# Fitting a nanobody to a DUF1840 protein

A methionine sits on one helix of the target, a DUF1840 domain-containing protein from Burkholderiales, and all three binding loops (CDRs) of the starting nanobody meet at it. The nanobody's framework extends the interface over neighbouring helical surface and a short loop. All structures and outcomes here are computed, and none comes from a laboratory measurement.

Target sequence: MLYRFKSQASADVVMLEPSARHLLEIIGKRPGAPGVITVDQMPAAISALEAAVASEAKMANHGNHDAHAVEDHDARAEQEHVSLHQRVTPLLHMLKESHGEGKDIVWGT

Starting nanobody: QVQLQESGGGLVQAGGSLRLSCTTSGRGVIIASISWFRQAPGEEREFVGAILLRGGSTYYADSVKGRFTISRDNAKNTFYLQMNSLKTEDTAVYYCAAMARDARSPRRIWNMYWGQGTQVTVSS

Computed backbone of the complex, before any changes:
């Protein structure tokens, strides 16, 4: 149910399995198995997560009521409770710290 | 659902260039971004770059920055990966992927959808 990402450079990052699977897929890792993000892989993983966060942010701003007022409460009231940005931030911080310290990230203990 | 199809892979000499295409199709979906990944034999998939559909901003992995360019053909729902100054290390199966959601879904849950891949081989 919970994923725990570990690095010698940082405190552990813990998240629910659905969130962890989503983030691992964004960076190109296979979810559901023990794994590692090696130091050499971290710049690419950081770029992938940043692109995904920026994509969601651009789409979310489209729903602002500036020129495109939203009148339908039923269809749009069930938006995501936690944004991708919020879910990514702890892992993104761990990646940046781990890259700077030359320490791999592991999970699946 | 979103369907993606890559094309344009092949054999090219080091220092050469190649352009990959990714054609997207599907009804009732909103695509936020198109990404390129690659997978060398015995390796995991590696992020190469992405283009955001709103605003057209691009992102690249450091290993390809300055050599690869992602662009879009607005008229054809086609995305390109222009690969220049190719190295033998660029040899891989290249995948395009979409971060997309069902336009009618009230939850606005984004998912990744993957193409089948196209082989690029860079010879010395």

Numbering runs sequentially along each chain, with no antibody scheme applied. Every substitution is in the binder, and each round is compared with the working design, the best variant so far.

## CDR2 and CDR3 along the methionine's helix

Round 1. Could you tell me whether Y59T improves predicted affinity for the target?

Prediction: No, affinity drops. In CDR2, the binder's Y59 lies against target A51 and A54. With threonine, no reliable pose emerges. Alanines offer a shallow, nonpolar surface that a broad ring can cover, and threonine is probably too short to do so.

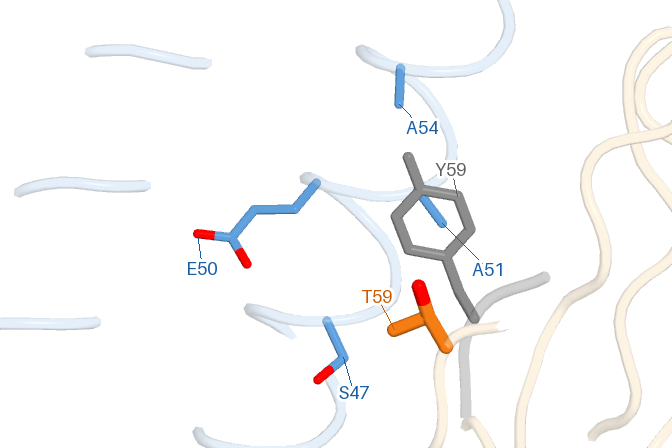
Y59T beside target S47, E50, A51 and A54, with the old side chain gray, the new one orange and target residues blue. Dashes in these pictures mark polar contacts in a single prediction; the discussion ignores those that don't recur across predictions.

Round 2. Does W110Y sacrifice modelled binding strength?

Prediction: No, strength improves. At this CDR3 position, tyrosine keeps tryptophan's backbone hydrogen bond to target H22 and its packing against E56 and M59. The partners are unchanged, so they do not explain the gain, though a single ring may fit more comfortably. W110Y enters the working design.

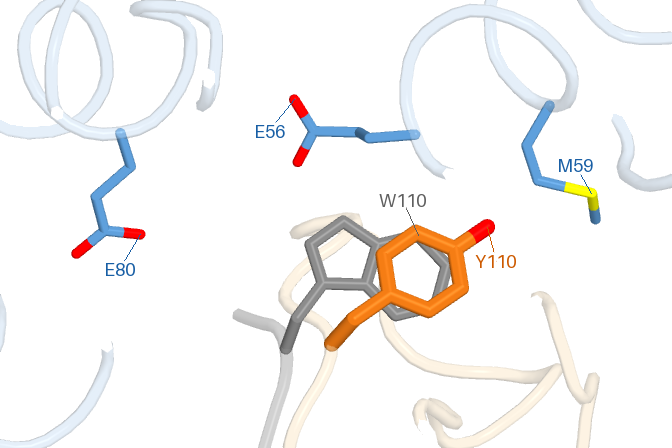
W110Y beside target E56, M59 and E80.

Round 3. Up, down or flat: how do P106S and Y110F together affect computed binding?

Prediction: Up. Binder position 106, in CDR3, has no lasting target contact as proline or serine. F110 keeps the backbone bond to target H22 and still rests on E56 and M59. Dropping the hydroxyl may suit the nonpolar methionine, or losing proline may relax the loop; the pair cannot separate these explanations. Both substitutions carry forward.

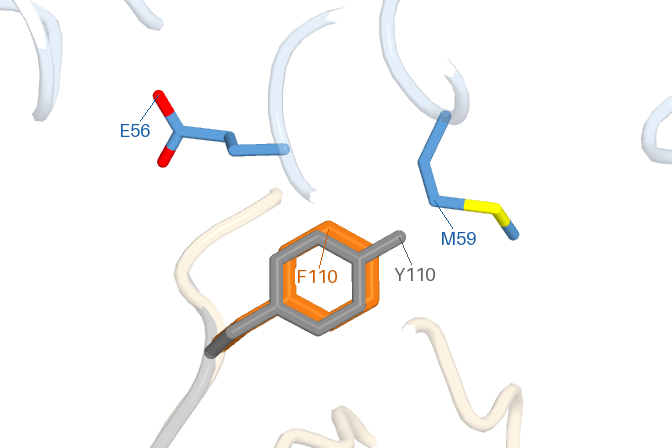
Y110F beside target E56 and M59.

## The three loops and their margins

Round 4. Is the binder expected to bind better with S33A, L52Y and Y59R?

Prediction: No, far worse. In the working design, S33 of CDR1 grazes target S55, L52 of CDR2 sits against A54 and S55, and Y59 covers A51 and A54. The variant cannot be placed reliably. Extra bulk at 52 or a charge over the alanines could be responsible, but neither is tested alone.

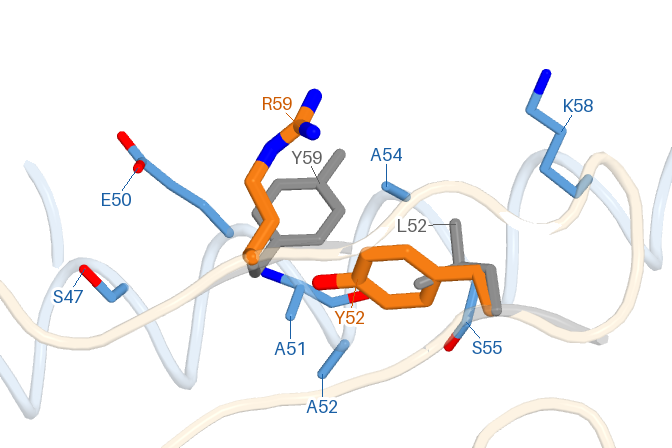
L52Y and Y59R laid onto the earlier design's pose, near target A51, A54, S55 and K58.

Round 5. How does a variant with A32E, M99D and R107I compare with the working design in predicted affinity?

Prediction: It falls far short. Beforehand, binder A32 in CDR1 nestles against target S55 and M59, while M99 in CDR3 meets A52 and E56. Binder R107 has no regular partner. No dependable pose remains afterwards. Putting carboxylates into packed positions near the acidic target E56 is a plausible cause.

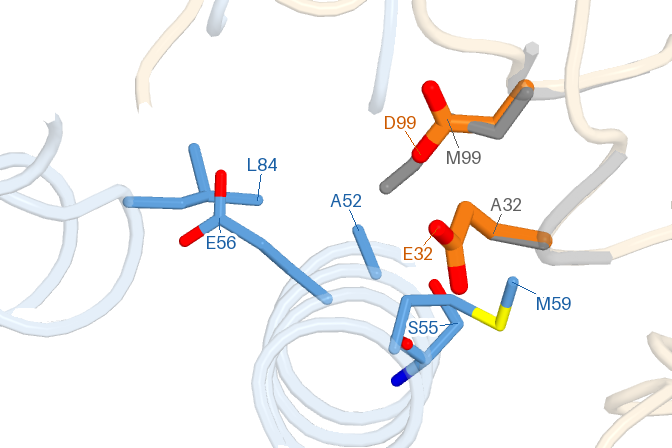
M99D and A32E laid onto the earlier design's pose, near target A52, S55, E56 and M59.

Round 6. Would R104Y disrupt modelled binding?

Prediction: Yes, binding weakens. Neither arginine nor tyrosine at this CDR3 position keeps in contact with the target, so the contacts leave the loss unexplained. The working design stands.

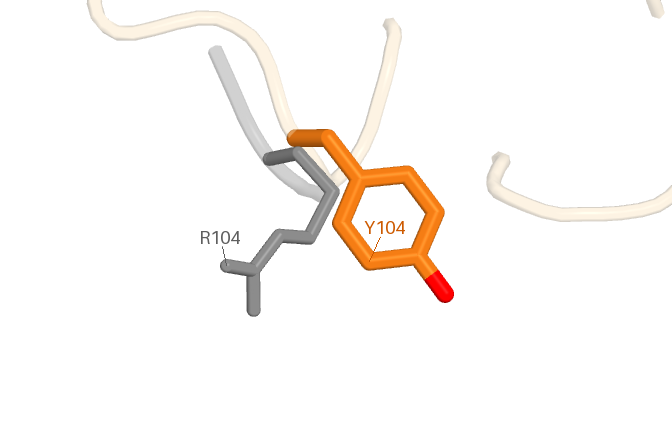
R104Y, with no target residue close enough to be drawn.

Round 7. Could you tell me whether L53W, R104Y and R108G together improve predicted affinity?

Prediction: Yes, affinity improves. None of these binder positions, 53 in CDR2 or 104 and 108 in CDR3, holds a steady contact before or after. Elsewhere, framework W114 gains packing against target G28. An indirect effect on loop shape is possible. Since R104Y alone is unfavorable, the benefit presumably depends on one or both of its companions. All three join the working design.

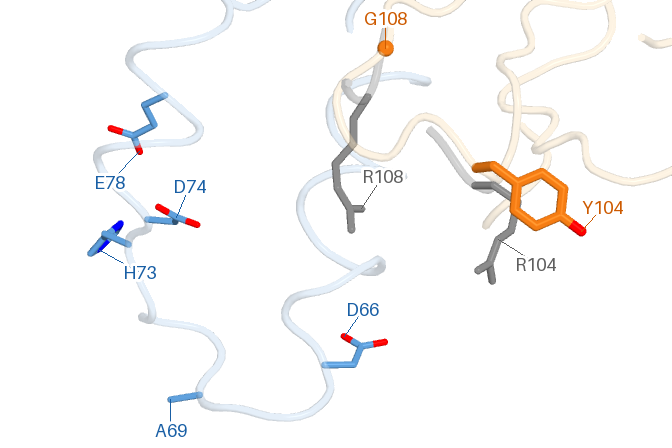
R108G and R104Y with target D66, A69, H73, D74 and E78.

Round 8. Does combining R107S with F110Y sacrifice computed binding strength?

Prediction: Yes, strength is sacrificed. Serine loses the faint contact that binder R107 now makes with target H81. Y110 retains the backbone bond to target H22 and the packing on M59, but no longer meets E56. This fits a preference for phenylalanine, although losing the arginine could also account for it. Neither substitution is kept.

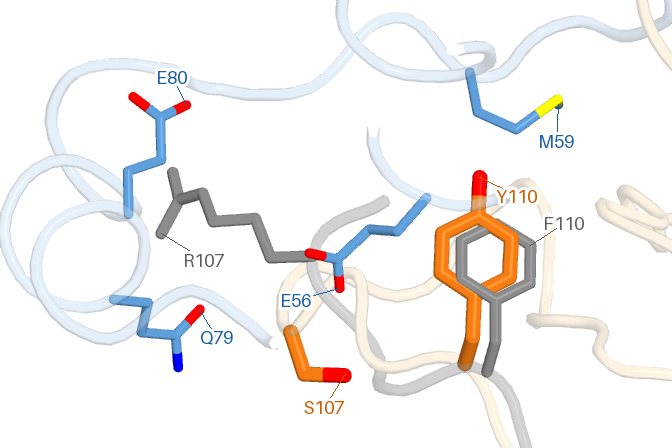
F110Y and R107S with target E56, M59, Q79 and E80.

## Side chains facing the helices

Round 9. Up, down or flat: where do R54I, N111Y and M112R take predicted binding?

Prediction: Down, by a wide margin. In CDR2, I54 still touches target M59 and H62 but gives up arginine's K58 contact and hydrogen bond to H62. In CDR3, Y111 leans on target H22, which asparagine only brushes. R112 keeps methionine's contacts with target E25 and I26 and adds a hydrogen bond to the I26 backbone.

The effects spread. Binder M99 trades target A52 for I26, framework R45 loses its hydrogen bond to the target G28 backbone, and W114 stops packing against E25. The local gains may come at the expense of how the framework sits.

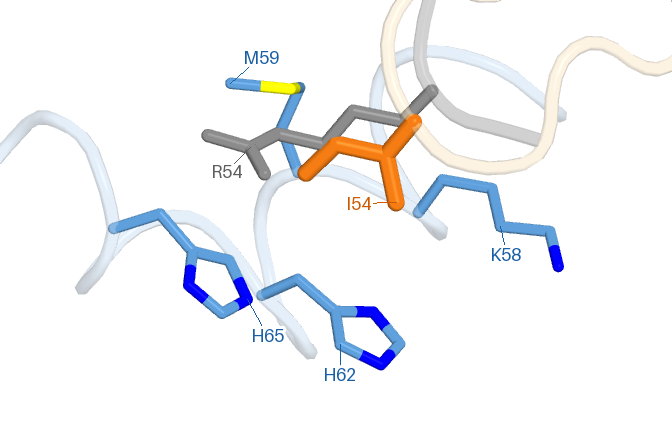
R54I beside target K58, M59, H62 and H65.

Round 10. Is binding expected to be better with L52Y, S106G and F110N?

Prediction: No, far worse. The variant has no trustworthy pose. Binder S106 has no firm contact to lose, but L52 ordinarily fits against target A54 and S55, and F110 against E56 and M59. Tyrosine may crowd the first patch while the small, polar asparagine leaves the second uncovered. Their separate costs are unknown.

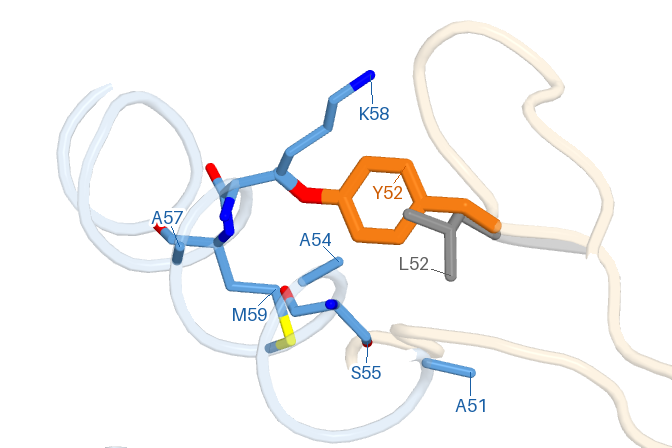
L52Y among target A51, A54, S55 and K58.

Round 11. How does the A32V variant compare with the working design in modelled affinity?

Prediction: It falls far short. Binder A32 places a lone methyl group against target S55 and M59. Valine is also nonpolar and only modestly larger, yet it leaves no reliable pose. This single substitution suggests that the space is too tight for a branched side chain.

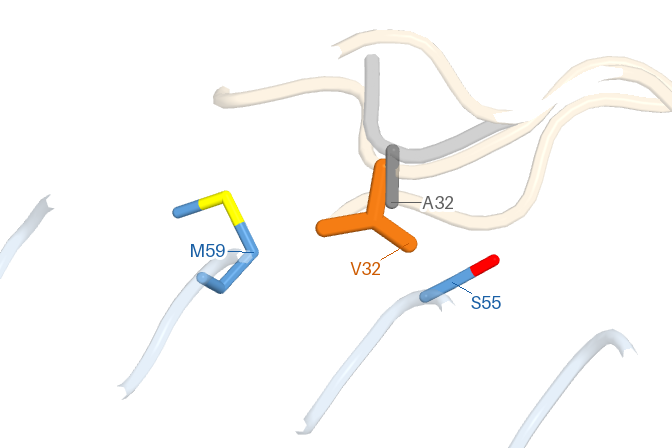
A32V beside target S55 and M59.

Round 12. Would A32M with M112Y disrupt computed binding?

Prediction: Yes, severely. Binder M32 keeps alanine's contacts with target S55 and M59 and also reaches E56, while Y112 stays on E25 and I26. However, binder F110 leaves target M59 for I26 and L84. In the framework, F37 loses target I27 and R45 loses its hydrogen bond to G28. Added bulk at either substituted position may push the rest of the interface out of place.

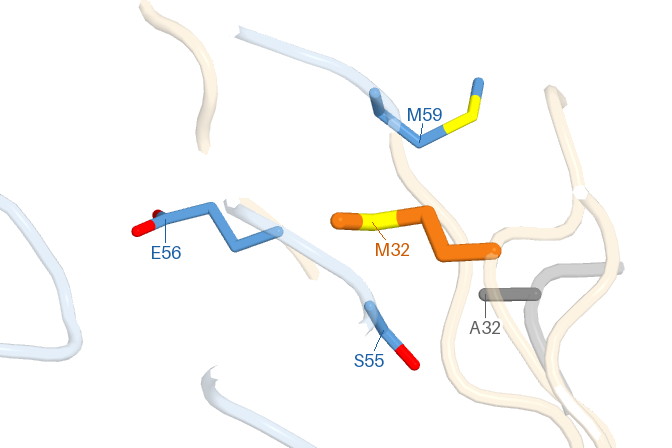
A32M beside target S55, E56 and M59.

Round 13. Could you tell me whether R54V improves predicted affinity?

Prediction: No, affinity is about steady. Valine still meets target K58 and H62, while arginine's M59 contact and hydrogen bond to H62 disappear. Those interactions seem dispensable, which hints that the lost H62 bond is not the main problem in round 9. The working design keeps R54.

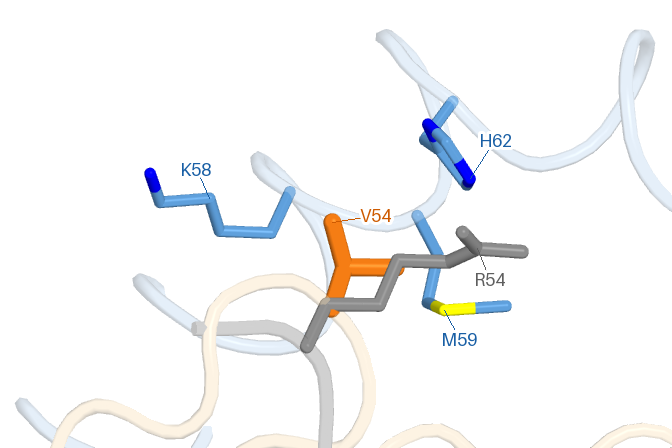
R54V beside target K58, M59 and H62.

Round 14. Does pairing I31V with Y59K sacrifice modelled binding strength?

Prediction: Yes, a great deal of it. The binder adopts a different pose. In CDR1, V31 loses isoleucine's light touch on target M59, and binder K59 meets target D40 instead of A51 and A54. Lysine is probably a poor replacement for a ring over those alanines, in keeping with round 1, though I31V may contribute.

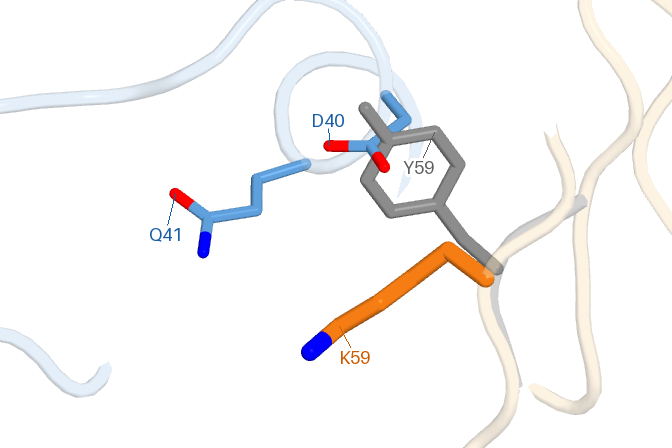
Y59K near target D40 and Q41, with the old binder laid onto the new pose.

Round 15. Up, down or flat: how do A32N and M99D affect expected binding?

Prediction: Sharply down. Binder A32 against target S55 and M59, and M99 against A52, give way to polar side chains, and no convincing pose results. Burying an amide or a carboxylate without suitable partners is costly, which may explain the loss. As in round 5, M99D accompanies a change at sensitive position 32, so its own effect is unresolved.

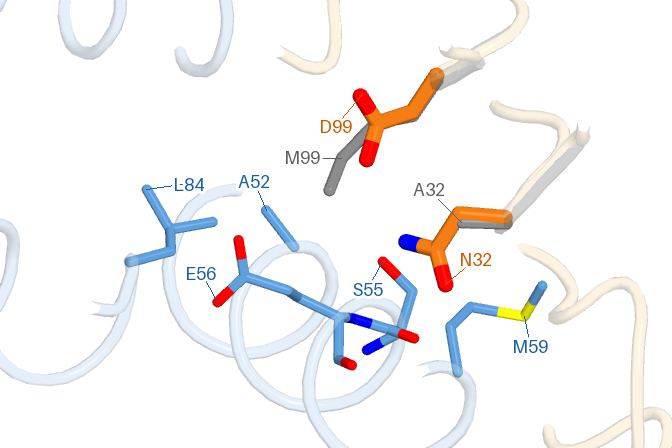
A32N and M99D laid onto the earlier design's pose, near target A52, S55, E56 and M59.

## CDR3 and the target loop at H81

Round 16. Is the binder predicted to bind better with R107F and F110N?

Prediction: No, far worse. Binder F107 turns arginine's glancing contact with target H81 into packing and a backbone hydrogen bond. N110 keeps the backbone bond to target H22 but loses E56 and M59. Although binder I30 picks up target M59, the hydrogen bonds from binder R45 and R54 vanish, as does the W114 contact with target G28. The missing ring is a likely cause, but F110N is not tested alone.

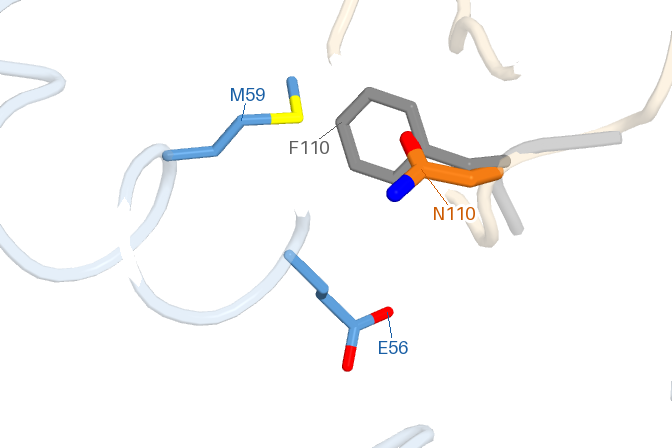
F110N beside target E56 and M59.

Round 17. How does the R107D variant compare with the working design in computed affinity?

Prediction: It falls short. Arginine only skims target H81, and aspartate skims A77 and H81. Such faint contacts explain little, though reversing the charge may alter the loop's shape or its longer-range attraction to the target. R107 stays.

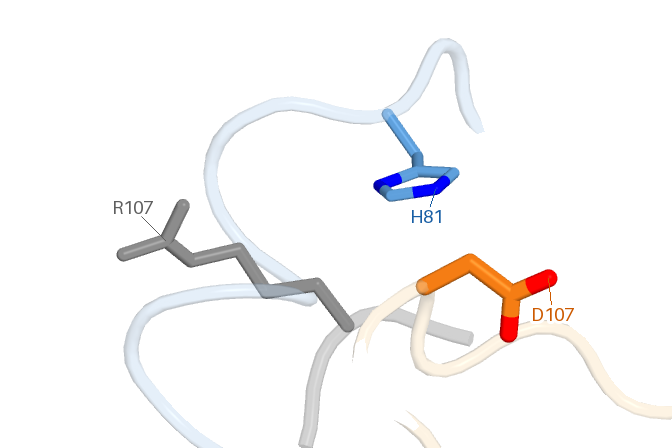
R107D near target H81, with the old binder laid onto the new pose.

## The whole interface

The best design overall is that of round 7, which is predicted to bind far better than the start. It carries L53W, R104Y, P106S, R108G and W110F.

Final nanobody: QVQLQESGGGLVQAGGSLRLSCTTSGRGVIIASISWFRQAPGEEREFVGAILWRGGSTYYADSVKGRFTISRDNAKNTFYLQMNSLKTEDTAVYYCAAMARDAYSSRGIFNMYWGQGTQVTVSS

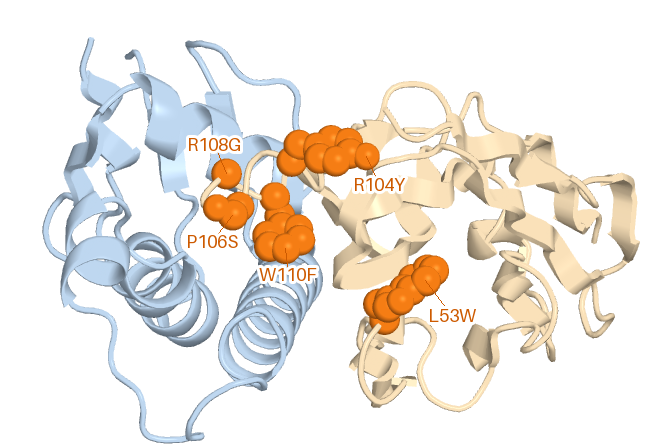
The final complex, with the target pale blue, the binder pale orange and side chains that differ from the start as orange spheres.

The predictions favor a close, largely nonpolar fit along the target helix from A51 to M59. At binder position 110, they favor a single aromatic ring against target E56 and M59: tyrosine beats tryptophan, and phenylalanine appears in the best combination. They also favor tyrosine at binder position 59, over the target's alanines, and a small alanine at 32. Binder L52, M99 and M112 are sensible to retain, though they are changed only alongside other residues.

The favored pose also uses the framework: F37 and R45 around target G28, F47 against A44, S47 and A48, E44 in a salt bridge with K29, and W114 hydrogen-bonded to E25. Binder position 54 accepts arginine or valine, while 107 does better with arginine than aspartate. Loop positions without steady contacts can matter too, and are best judged in combination.

The predictions argue against bulk at binder position 32, a short or charged replacement for Y59 and, less certainly, aspartate at 99 or asparagine at 110. They also disfavor variants that gain local contacts while loosening the framework's hold around target G28.